A phenylalanine sits on a helix of a bacterial phage tail protein, with small hydrophobic residues beside it and a polar loop close by. This patch, together with residues near the two ends of the chain, is the site we ask a nanobody to recognize.

Here is the target: MAEPYIGEIRPFGYNFAPYGWAYCTGSTMEISQNQVLFAIIGNRFGGDGRQVFKLPDLQGRVPMGSGTGPGLTPRSIASTVGEEVVTIAFPFMPQHNHSVVIEAAGGKSGPVTGAVPTSQFLAAATFVAAGPPTLELLYSKTVPNGNALASNALSEVGGQENSGIPASHENRQPFLVINFCIALDGVFPYRPQ

And here is the starting nanobody: QVQLVESGGGSAQPGGSLRLSCAVSGSISNILIVGWFRQAPGKQRELVARITAVDDSINYADSVKGRFTISRDNGWNTVYLQSNSLKPEDSAVYYCNVIRLVERSRSTPDYWGQGTQVTVSS

Here is the predicted structure of the unmutated complex.
């Protein structure tokens, strides 16, 4: 049986729509010239339903079965769901923190000239005079008023460079693009009685 | 070979209601689309409401949306237009229209009723 049902959607390997078929690209169709197809699909894919209706738009989309599978979200025909790319919104970030590591023993290295140390750790302050080293008090019980560590005490990671805006990433599985077409002509698909 | 007979027209006061009926007889298999149209004097015939037979998709003209309801019985023997909150501008001759599929020729002939007058007092 070579003749399609009107409104049948098929994937094709060609780079063109065969005679009697149209691409599923959301094209606007005049009802007066496509009454049978309109009777079958209505304007559920768009259009005013009075003069025009639209074909399905499968550009960049994967088809999904309609209805409600056990334990799954109901999906109605012609609905679209999903995003091509996503960014992580604040509520979706995993809970995490950052540790500040401090050496408990007294300091043993002085500052090196020029550069911030890359292999040394902040440690308890000491000074050496005649006699044994003594520890300096580095903490206060008084709540600080407006003072904070330098803004570069922790490095930034992630996001778009120098923007503070979260980066987006691809949200789709690997895919291979083929053409989907809908039959404009063929056998009428009767409803069961 | 489809015969259409409209009924239920008449006079109404503003804010009133009328229920139009379209009796459909003859070769009623393969109905595709049923609609109500209206034509006021000096104006072009316009769509009021349309229903498709395959999935009962319904479309209304903006001027009647929320006030008019198209419906049908289970066998497509009668199609209704419930017209509520009538306005003087709803005065027109209302026509029932049926489009069917003739499978052999794949043609879609349309059929029209004789029309029923609806008059809403100004």
């Amino acid at each position: 049986m070579a003749e399609p049902y009107i409104g049948e959607i098929r994937p094709f390997g060609y780079n063109f729509a065969p005679y009697g078929w149209a691409y599923c690209t959301g094209s606007t169709m005049e009802i007066s010239q496509n009454q049978v197809l309109f009777a079958i699909i209505g304007n559920r894919f768009g259009g005013d339903g009075r003069q025009v209706f639209k074909l399905p738009d499968l550009q960049g989309r994967v088809p999904m079965g309609s209805g409600t599978g056990p334990g799954l979200t109901p999906r109605s025909i012609a609905s679209t769901v999903g995003e091509e790319v996503v960014t992580i919104a604040f509520p979706f970030m995993p809970q995490h923190n950052h540790s500040v590591v401090i050496e408990a023993a007294g300091g043993k290295s002085g500052p090196v000239t020029g550069a911030v140390p890359t292999s040394q750790f902040l440690a308890a302050a000491t000074f050496v005079a005649a006699g044994p080293p003594t520890l300096e008090l580095l903490y206060s019980k008084t709540v600080p008023n407006g003072n904070a560590l330098a803004s570069n005490a922790l490095s930034e990671v992630g996001g778009q460079e120098n923007s503070g805006i979260p980066a987006s990433h691809e949200n789709r599985q690997p895919f291979l693009v083929i053409n989907f077409c809908i039959a404009l002509d063929g056998v009428f698909p009767y409803r069961p009685q | 070979q489809v015969q259409l007979v409209e009924s239920g027209g008449g006079s109404a006061q503003p804010g009133g209601s009328l229920r139009l009926s379209c009796a459909v007889s003859g070769s009623i298999s393969n109905i595709l689309i049923v609609g109500w149209f209206r034509q006021a004097p000096g104006k072009q015939r316009e769509l009021v409401a349309r229903i498709t037979a395959v999935d009962d998709s319904i479309n209304y003209a903006d001027s009647v949306k929320g006030r008019f309801t198209i419906s049908r019985d289970n066998g497509w023997n009668t199609v209704y237009l419930q017209s509520n909150s009538l306005k003087p501008e709803d005065s027109a001759v209302y026509y029932c229209n049926v489009i069917r599929l003739v499978e052999r020729s794949r043609s879609t002939p349309d059929y029209w009723g004789q029309g029923t007058q609806v008059t809403v007092s100004s």

Every structure and outcome here is computed, a plausible guess rather than a measurement. Numbering runs sequentially along each chain, not by an antibody scheme.

Our phenylalanine is target Phe38. At the start, binder Ile33, Arg50 and Thr52 gather around it, while binder Leu32 and Leu101 lean on target Phe188. Notice that the target has an Arg50 too. We build each variant on the running best and compare the two.

We begin with Asn30Ser in CDR1 and Asp55Asn in CDR2, which together are predicted to stabilize the complex. Position 30 gives up its hydrogen bond and packing with target Tyr190. Position 55 trades a salt bridge with target Arg44 for a hydrogen bond to the backbone of target Ile40, something an amide can donate and a carboxylate cannot. These contacts do not clearly explain the gain or tell us which substitution supplies it. Both are carried forward.

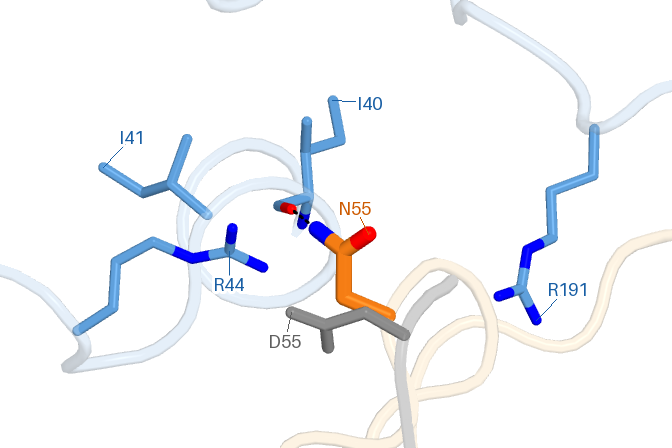
Asp55Asn is shown with the old side chain in gray, the new one in orange, and target Ile40, Arg44 and Arg191 in blue. These views use one predicted model apiece and draw its polar contacts as dashes; the text counts only contacts that most of the models share.

Next comes Arg50Tyr in CDR2, and it is predicted to destabilize the complex severely. The binder's arginine lies against target Phe38 and hydrogen-bonds to the backbone of target Gly49 and Arg50. With tyrosine, the nanobody cannot be placed reliably. Presumably a rigid ring cannot reproduce the reach and hydrogen bonding of arginine, which we keep.

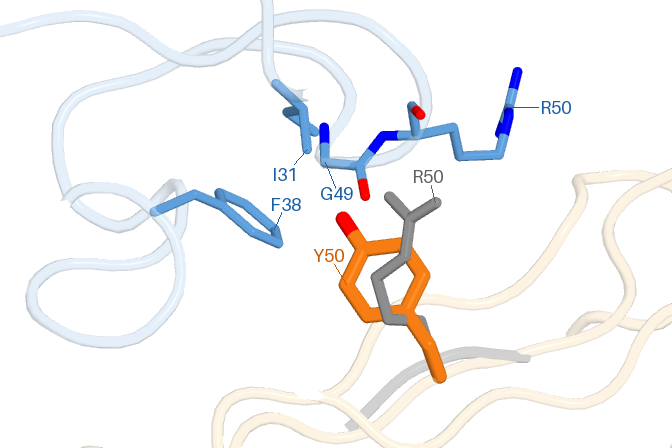
Arg50Tyr is overlaid on the earlier design's pose, near target Phe38, Gly49 and Arg50.

With Asn55Leu, predicted stability is essentially unchanged. The hydrogen bond to the target's Ile40 backbone gives way to packing against its Ile40, Ile41 and Arg44. One kind of contact seems to pay for the other, and Asn55 stays.

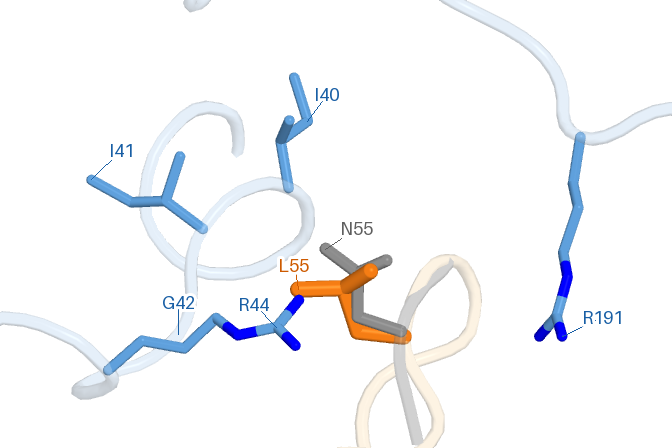
Asn55Leu appears beside target Ile40, Ile41 and Arg44.

In CDR3, the pair Ile99Leu and Arg106Thr is predicted to destabilize the complex. Leucine still touches target Gln35, as isoleucine does, but the short, neutral threonine loses the salt bridges to target Glu3 and Asp185. Binder Glu103 also lets go of target Tyr190. The missing charge is a plausible cause, though it is not isolated here, and we keep neither substitution.

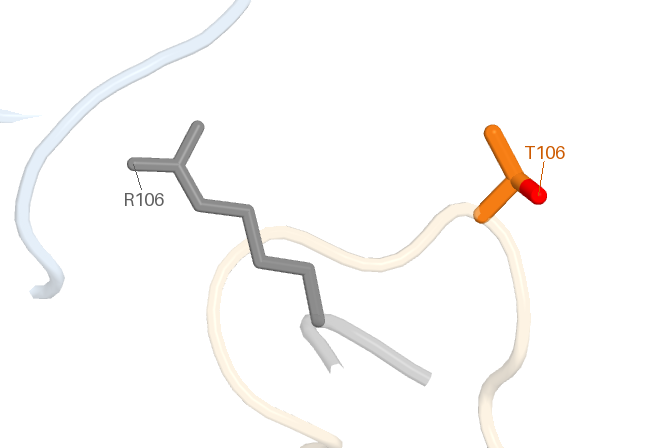
Arg106Thr is shown with the old binder laid onto the new pose and no target residue near enough to draw.

Ile33Val, in CDR1, is predicted to destabilize the complex sharply. Isoleucine reaches both Phe38 and Ala39 on the target helix, whereas valine, one carbon smaller, reaches only Ala39. New contacts appear elsewhere, including a salt bridge from binder Asp56 to target Arg191, but apparently they cannot make up for losing touch with the ring. Ile33 remains.

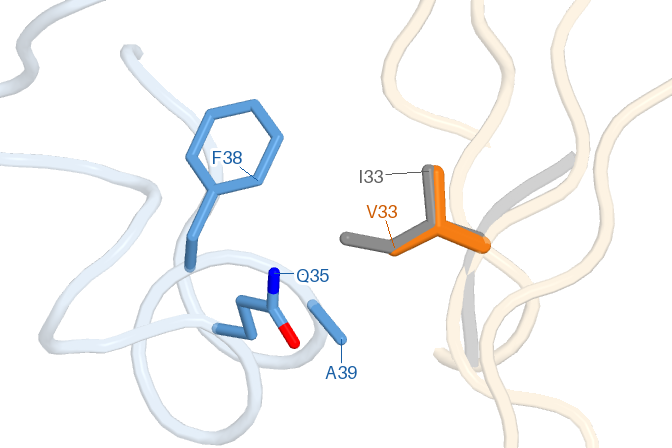
Ile33Val is drawn with target Gln35, Phe38 and Ala39.

Now take Ser57Ile in CDR2 with Pro109Asp in CDR3, a combination predicted to stabilize the complex. Serine only grazes target Gly42 and Asn43, while isoleucine settles against target Gly42 and Arg44, although binder Val54 slips away from target Ile40. Position 109 has no lasting contact before or after. Better coverage of the target loop is the visible explanation, but an indirect effect from position 109 remains possible. Both join the running best.

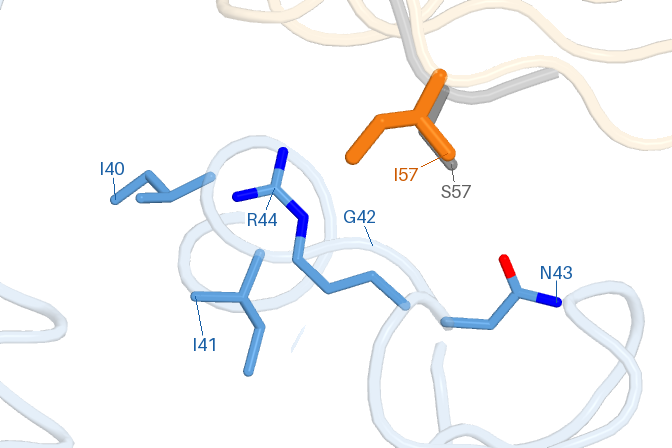
Ser57Ile is seen alongside target Gly42, Asn43 and Arg44.

Combining Thr52Val with Ile99Pro is predicted to destabilize the complex greatly. In the running best, Thr52 rests on target Phe38 and Ala39, and Ile99 on target Gln35; the variant yields no trustworthy arrangement. Valine removes a hydroxyl and proline constrains the backbone, so either might disturb a binding loop. We drop both.

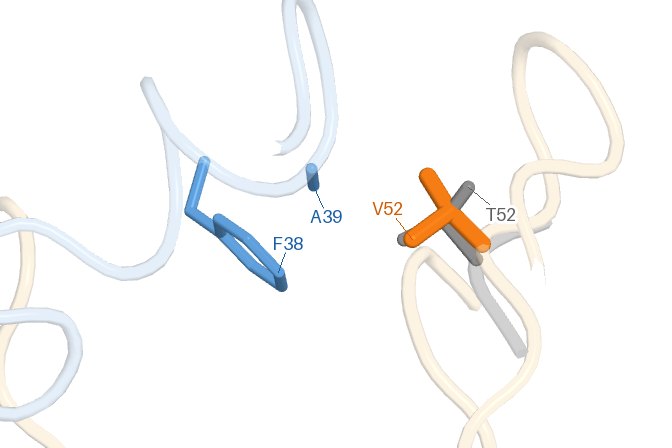
Thr52Val is shown with target Phe38 and Ala39.

Lengthening a CDR2 amide through Asn59Gln is predicted to destabilize the complex. Glutamine keeps the hydrogen bond to target Asn43 and the packing on target Gly49, and binder Val54 even gains contacts. However, binder Arg50 loses its hydrogen bond to the backbone of target Arg50. The extra methylene may upset the fit along this loop, and Asn59 stays.

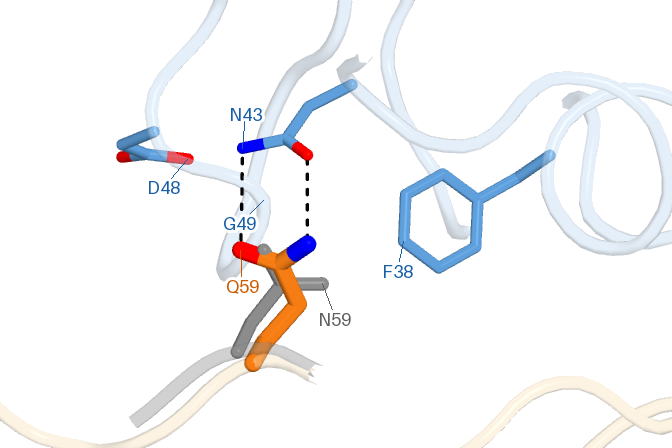
Asn59Gln appears among target Phe38, Asn43, Asp48 and Gly49.

Val54Tyr, also in CDR2, leaves predicted stability about where it is. Valine touches target Phe188 and uses its own backbone to hydrogen-bond to target Arg191. Tyrosine keeps both, adds packing on target Ile40, Pro189 and Arg191, and hydrogen-bonds to the Pro189 backbone. The contacts do not explain why all this brings no gain. The running best is unchanged.

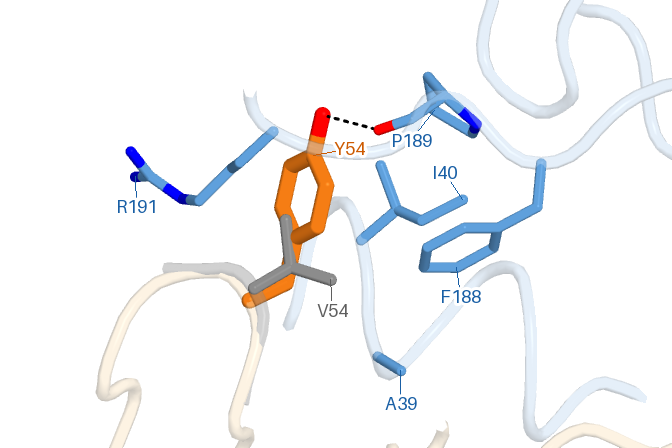
Val54Tyr is drawn with target Ile40, Phe188, Pro189 and Arg191.

Back in CDR3, Leu101Arg with Arg106Gly is predicted to destabilize the complex. The new Arg101 still lies on target Phe188 and gains a hydrogen bond to target Tyr190, but binder Glu103 loses its own bond to that tyrosine. Glycine at 106 gives up the salt bridge to target Glu3 and the packing on target Gly186, and may loosen the loop. Either substitution could be responsible, and neither is kept.

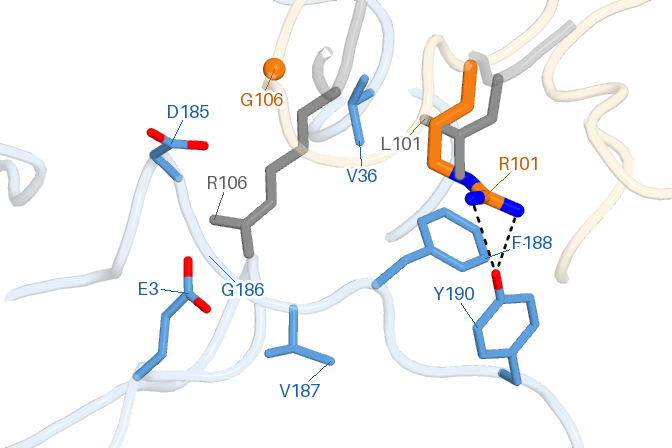
Leu101Arg and Arg106Gly are shown with target Glu3, Asp185, Gly186, Phe188 and Tyr190.

The variant carrying Leu32Lys and Ile57Asp is predicted to destabilize the complex heavily. Leu32 normally nestles among target Val36, Ala39 and Phe188, while Ile57 covers target Gly42 and Arg44. No dependable binding geometry emerges after the change. The cost of stripping water from new charges at these packed positions is a likely reason. We leave both behind.

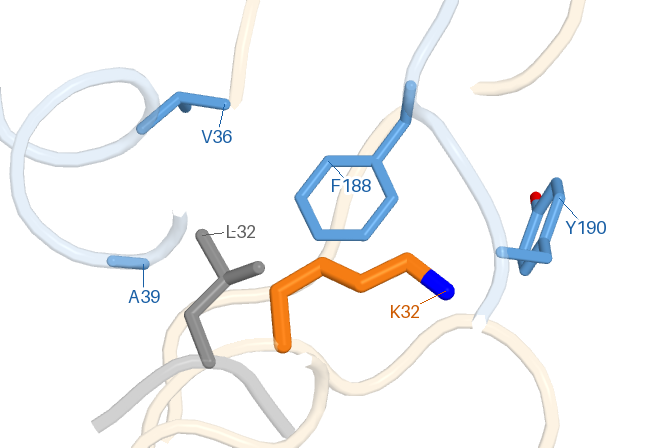
Leu32Lys is seen with target Val36, Ala39, Phe188 and Tyr190.

Arg50Phe together with Asn59His is predicted to destabilize the complex by a wide margin. The original pair holds target Phe38, Asn43, Gly49 and Arg50 through packing and hydrogen bonds, and the variant's placement is too uncertain to read. This echoes tyrosine at position 50, though histidine may share the blame. Neither goes forward.

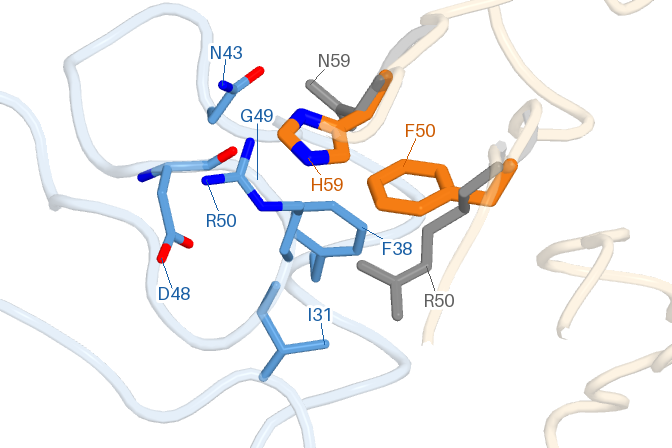
Arg50Phe and Asn59His are overlaid on the earlier design's pose, near target Phe38, Asn43, Gly49 and Arg50.

We turn to Val54Leu, which is predicted to stabilize the complex. Leucine preserves the contact with target Phe188 and the backbone hydrogen bond to target Arg191, and it extends to pack against target Ile40 and Arg191. Since tyrosine reaches those residues without benefit, the advantage probably lies in how leucine's shape fits the space. Leu54 enters the running best.

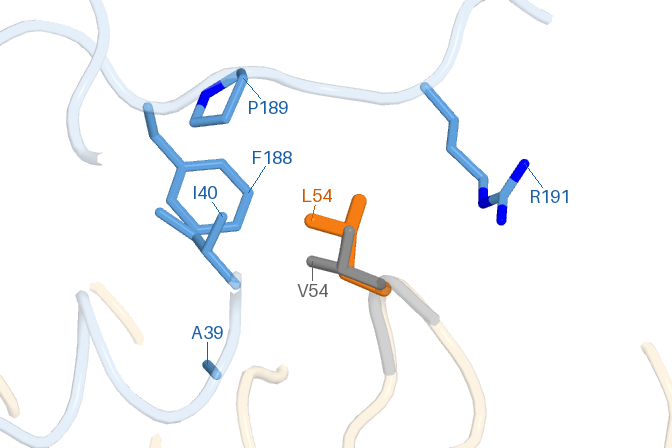
Val54Leu is drawn with target Ile40, Phe188 and Arg191.

Pairing Asn59Tyr with Leu101Val is predicted to destabilize the complex strongly. Tyrosine leans on target Gly49 and Arg50 but forfeits the hydrogen bond to target Asn43, and binder Tyr60 and Asp62 lose their hold on target Arg50. Meanwhile the shorter Val101 no longer reaches target Phe188, and binder Leu54 leaves that ring too. Both sides of the interface seem to suffer, and we discard the pair.

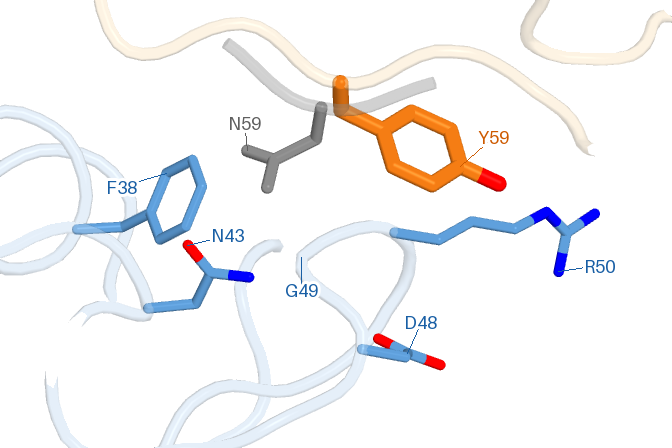
Asn59Tyr appears beside target Asn43, Gly49 and Arg50.

Leu54Asp plus Ile99Tyr is predicted to destabilize the complex drastically. Aspartate forms a salt bridge with target Arg191 but abandons target Ile40 and Phe188. Tyr99 stays on target Gln35 while other CDR3 contacts rearrange. The salt bridge may be poor compensation for lost hydrophobic packing, although the bulky tyrosine could also contribute. We retain Leu54 and Ile99.

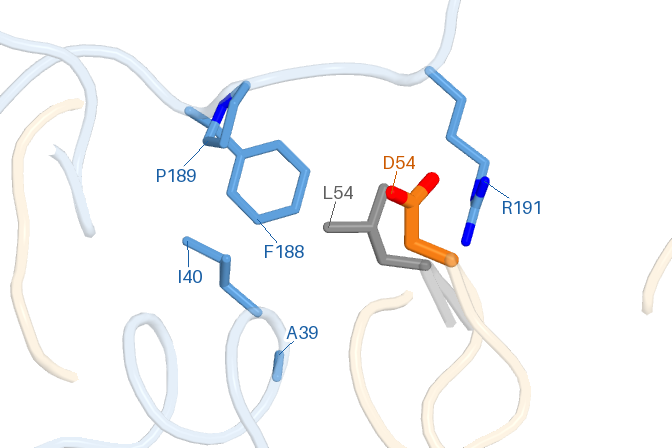
Leu54Asp is shown with target Ile40, Phe188 and Arg191.

On its own, Arg50Leu is predicted to destabilize the complex severely. Leucine still touches target Phe38, but it cannot hydrogen-bond to the backbone of target Gly49 and Arg50. Farther away, binder Glu103 releases target Tyr190. Taken with the aromatic replacements, this suggests that covering Phe38 is not enough without arginine's polar tip. Arginine stays.

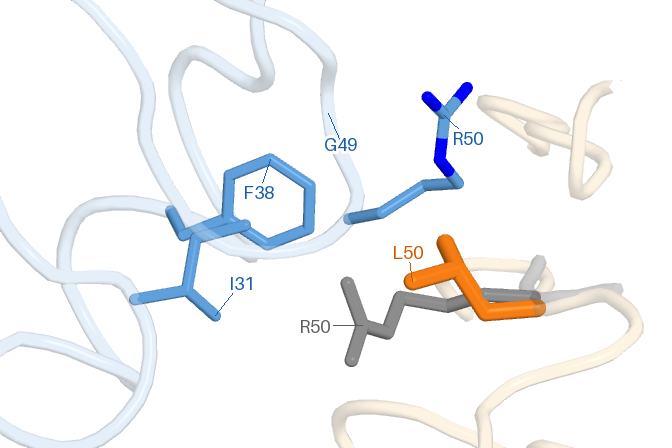
Arg50Leu is seen with target Ile31, Phe38, Gly49 and Arg50.

Leu101Asn is predicted to destabilize the complex. Where leucine rests on target Phe188, asparagine merely brushes target Val36, Phe188 and Tyr190, and binder Glu103 again parts from Tyr190. A small polar amide appears to be a poor partner for this hydrophobic surface, and we keep leucine.

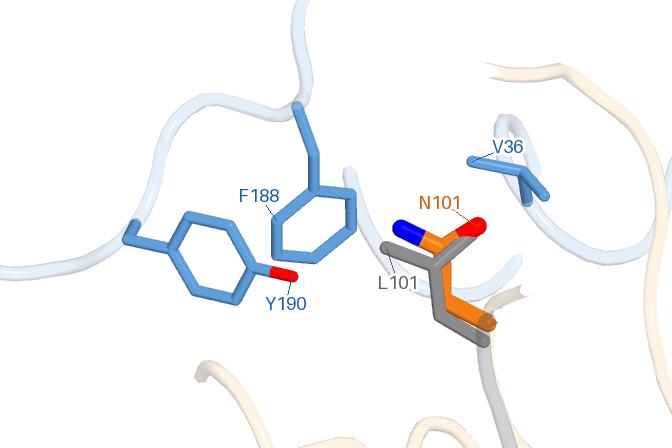
Leu101Asn is drawn with target Val36, Phe188 and Tyr190.

Asn55Asp restores a starting residue and makes no appreciable difference to predicted stability. Hydrogen bonds to target Arg191 and the target's Ile40 backbone are exchanged for salt bridges with its Arg44 and Arg191, while binder Ile57 loses touch with Arg44. This even trade cautions us against crediting Asn55 for the first variant's gain. The running best keeps asparagine.

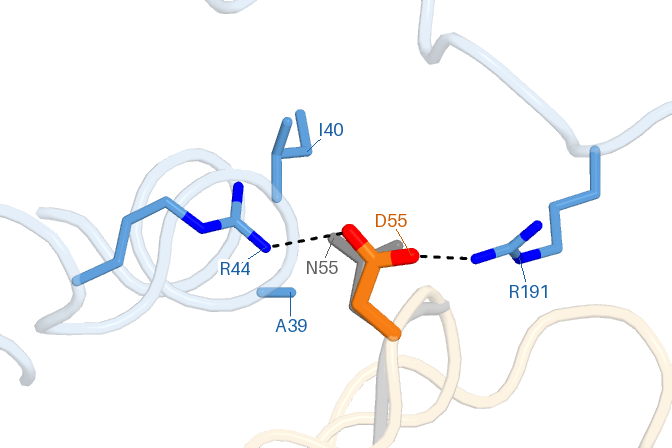
Asn55Asp appears among target Ile40, Arg44 and Arg191.

The best design overall, then, carries Asn30Ser, Val54Leu, Asp55Asn, Ser57Ile and Pro109Asp. Together they are predicted to stabilize the complex greatly relative to the start, and the interface is modelled with confidence.

Here is its sequence: QVQLVESGGGSAQPGGSLRLSCAVSGSISSILIVGWFRQAPGKQRELVARITALNDIINYADSVKGRFTISRDNGWNTVYLQSNSLKPEDSAVYYCNVIRLVERSRSTDDYWGQGTQVTVSS

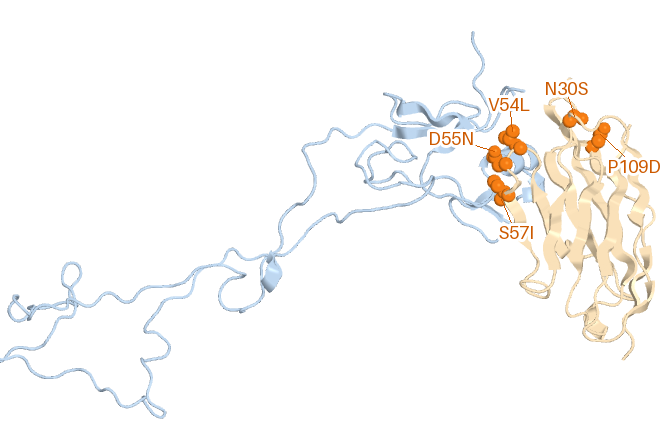
The whole final complex is shown with the target in pale blue, the binder in pale orange, and the side chains that differ from the start as orange spheres.

So what does this target want from a binder? Around target Phe38, the predictions favor isoleucine's full reach at binder position 33, and an arginine at 50 that both covers the ring and hydrogen-bonds to the nearby loop backbone. Beside it, they favor a compact asparagine at 59, bonded to target Asn43. Around target Phe188, they favor leucines at binder positions 54 and 101, and probably at 32. Isoleucine at 57 and an arginine at 106 facing the target's acidic residues also look useful, though, as with 32, the evidence comes only from paired substitutions. Position 55 is forgiving, accepting asparagine, aspartate or leucine.

The predictions argue against replacing binder Arg50 with a ring or a hydrophobic chain, shortening Ile33, enlarging Asn59, or putting polar and charged side chains where the leucines meet target Phe188. They favor well-fitted aliphatic side chains over the target's hydrophobic patch, with the hydrogen bonds to its polar loop left intact.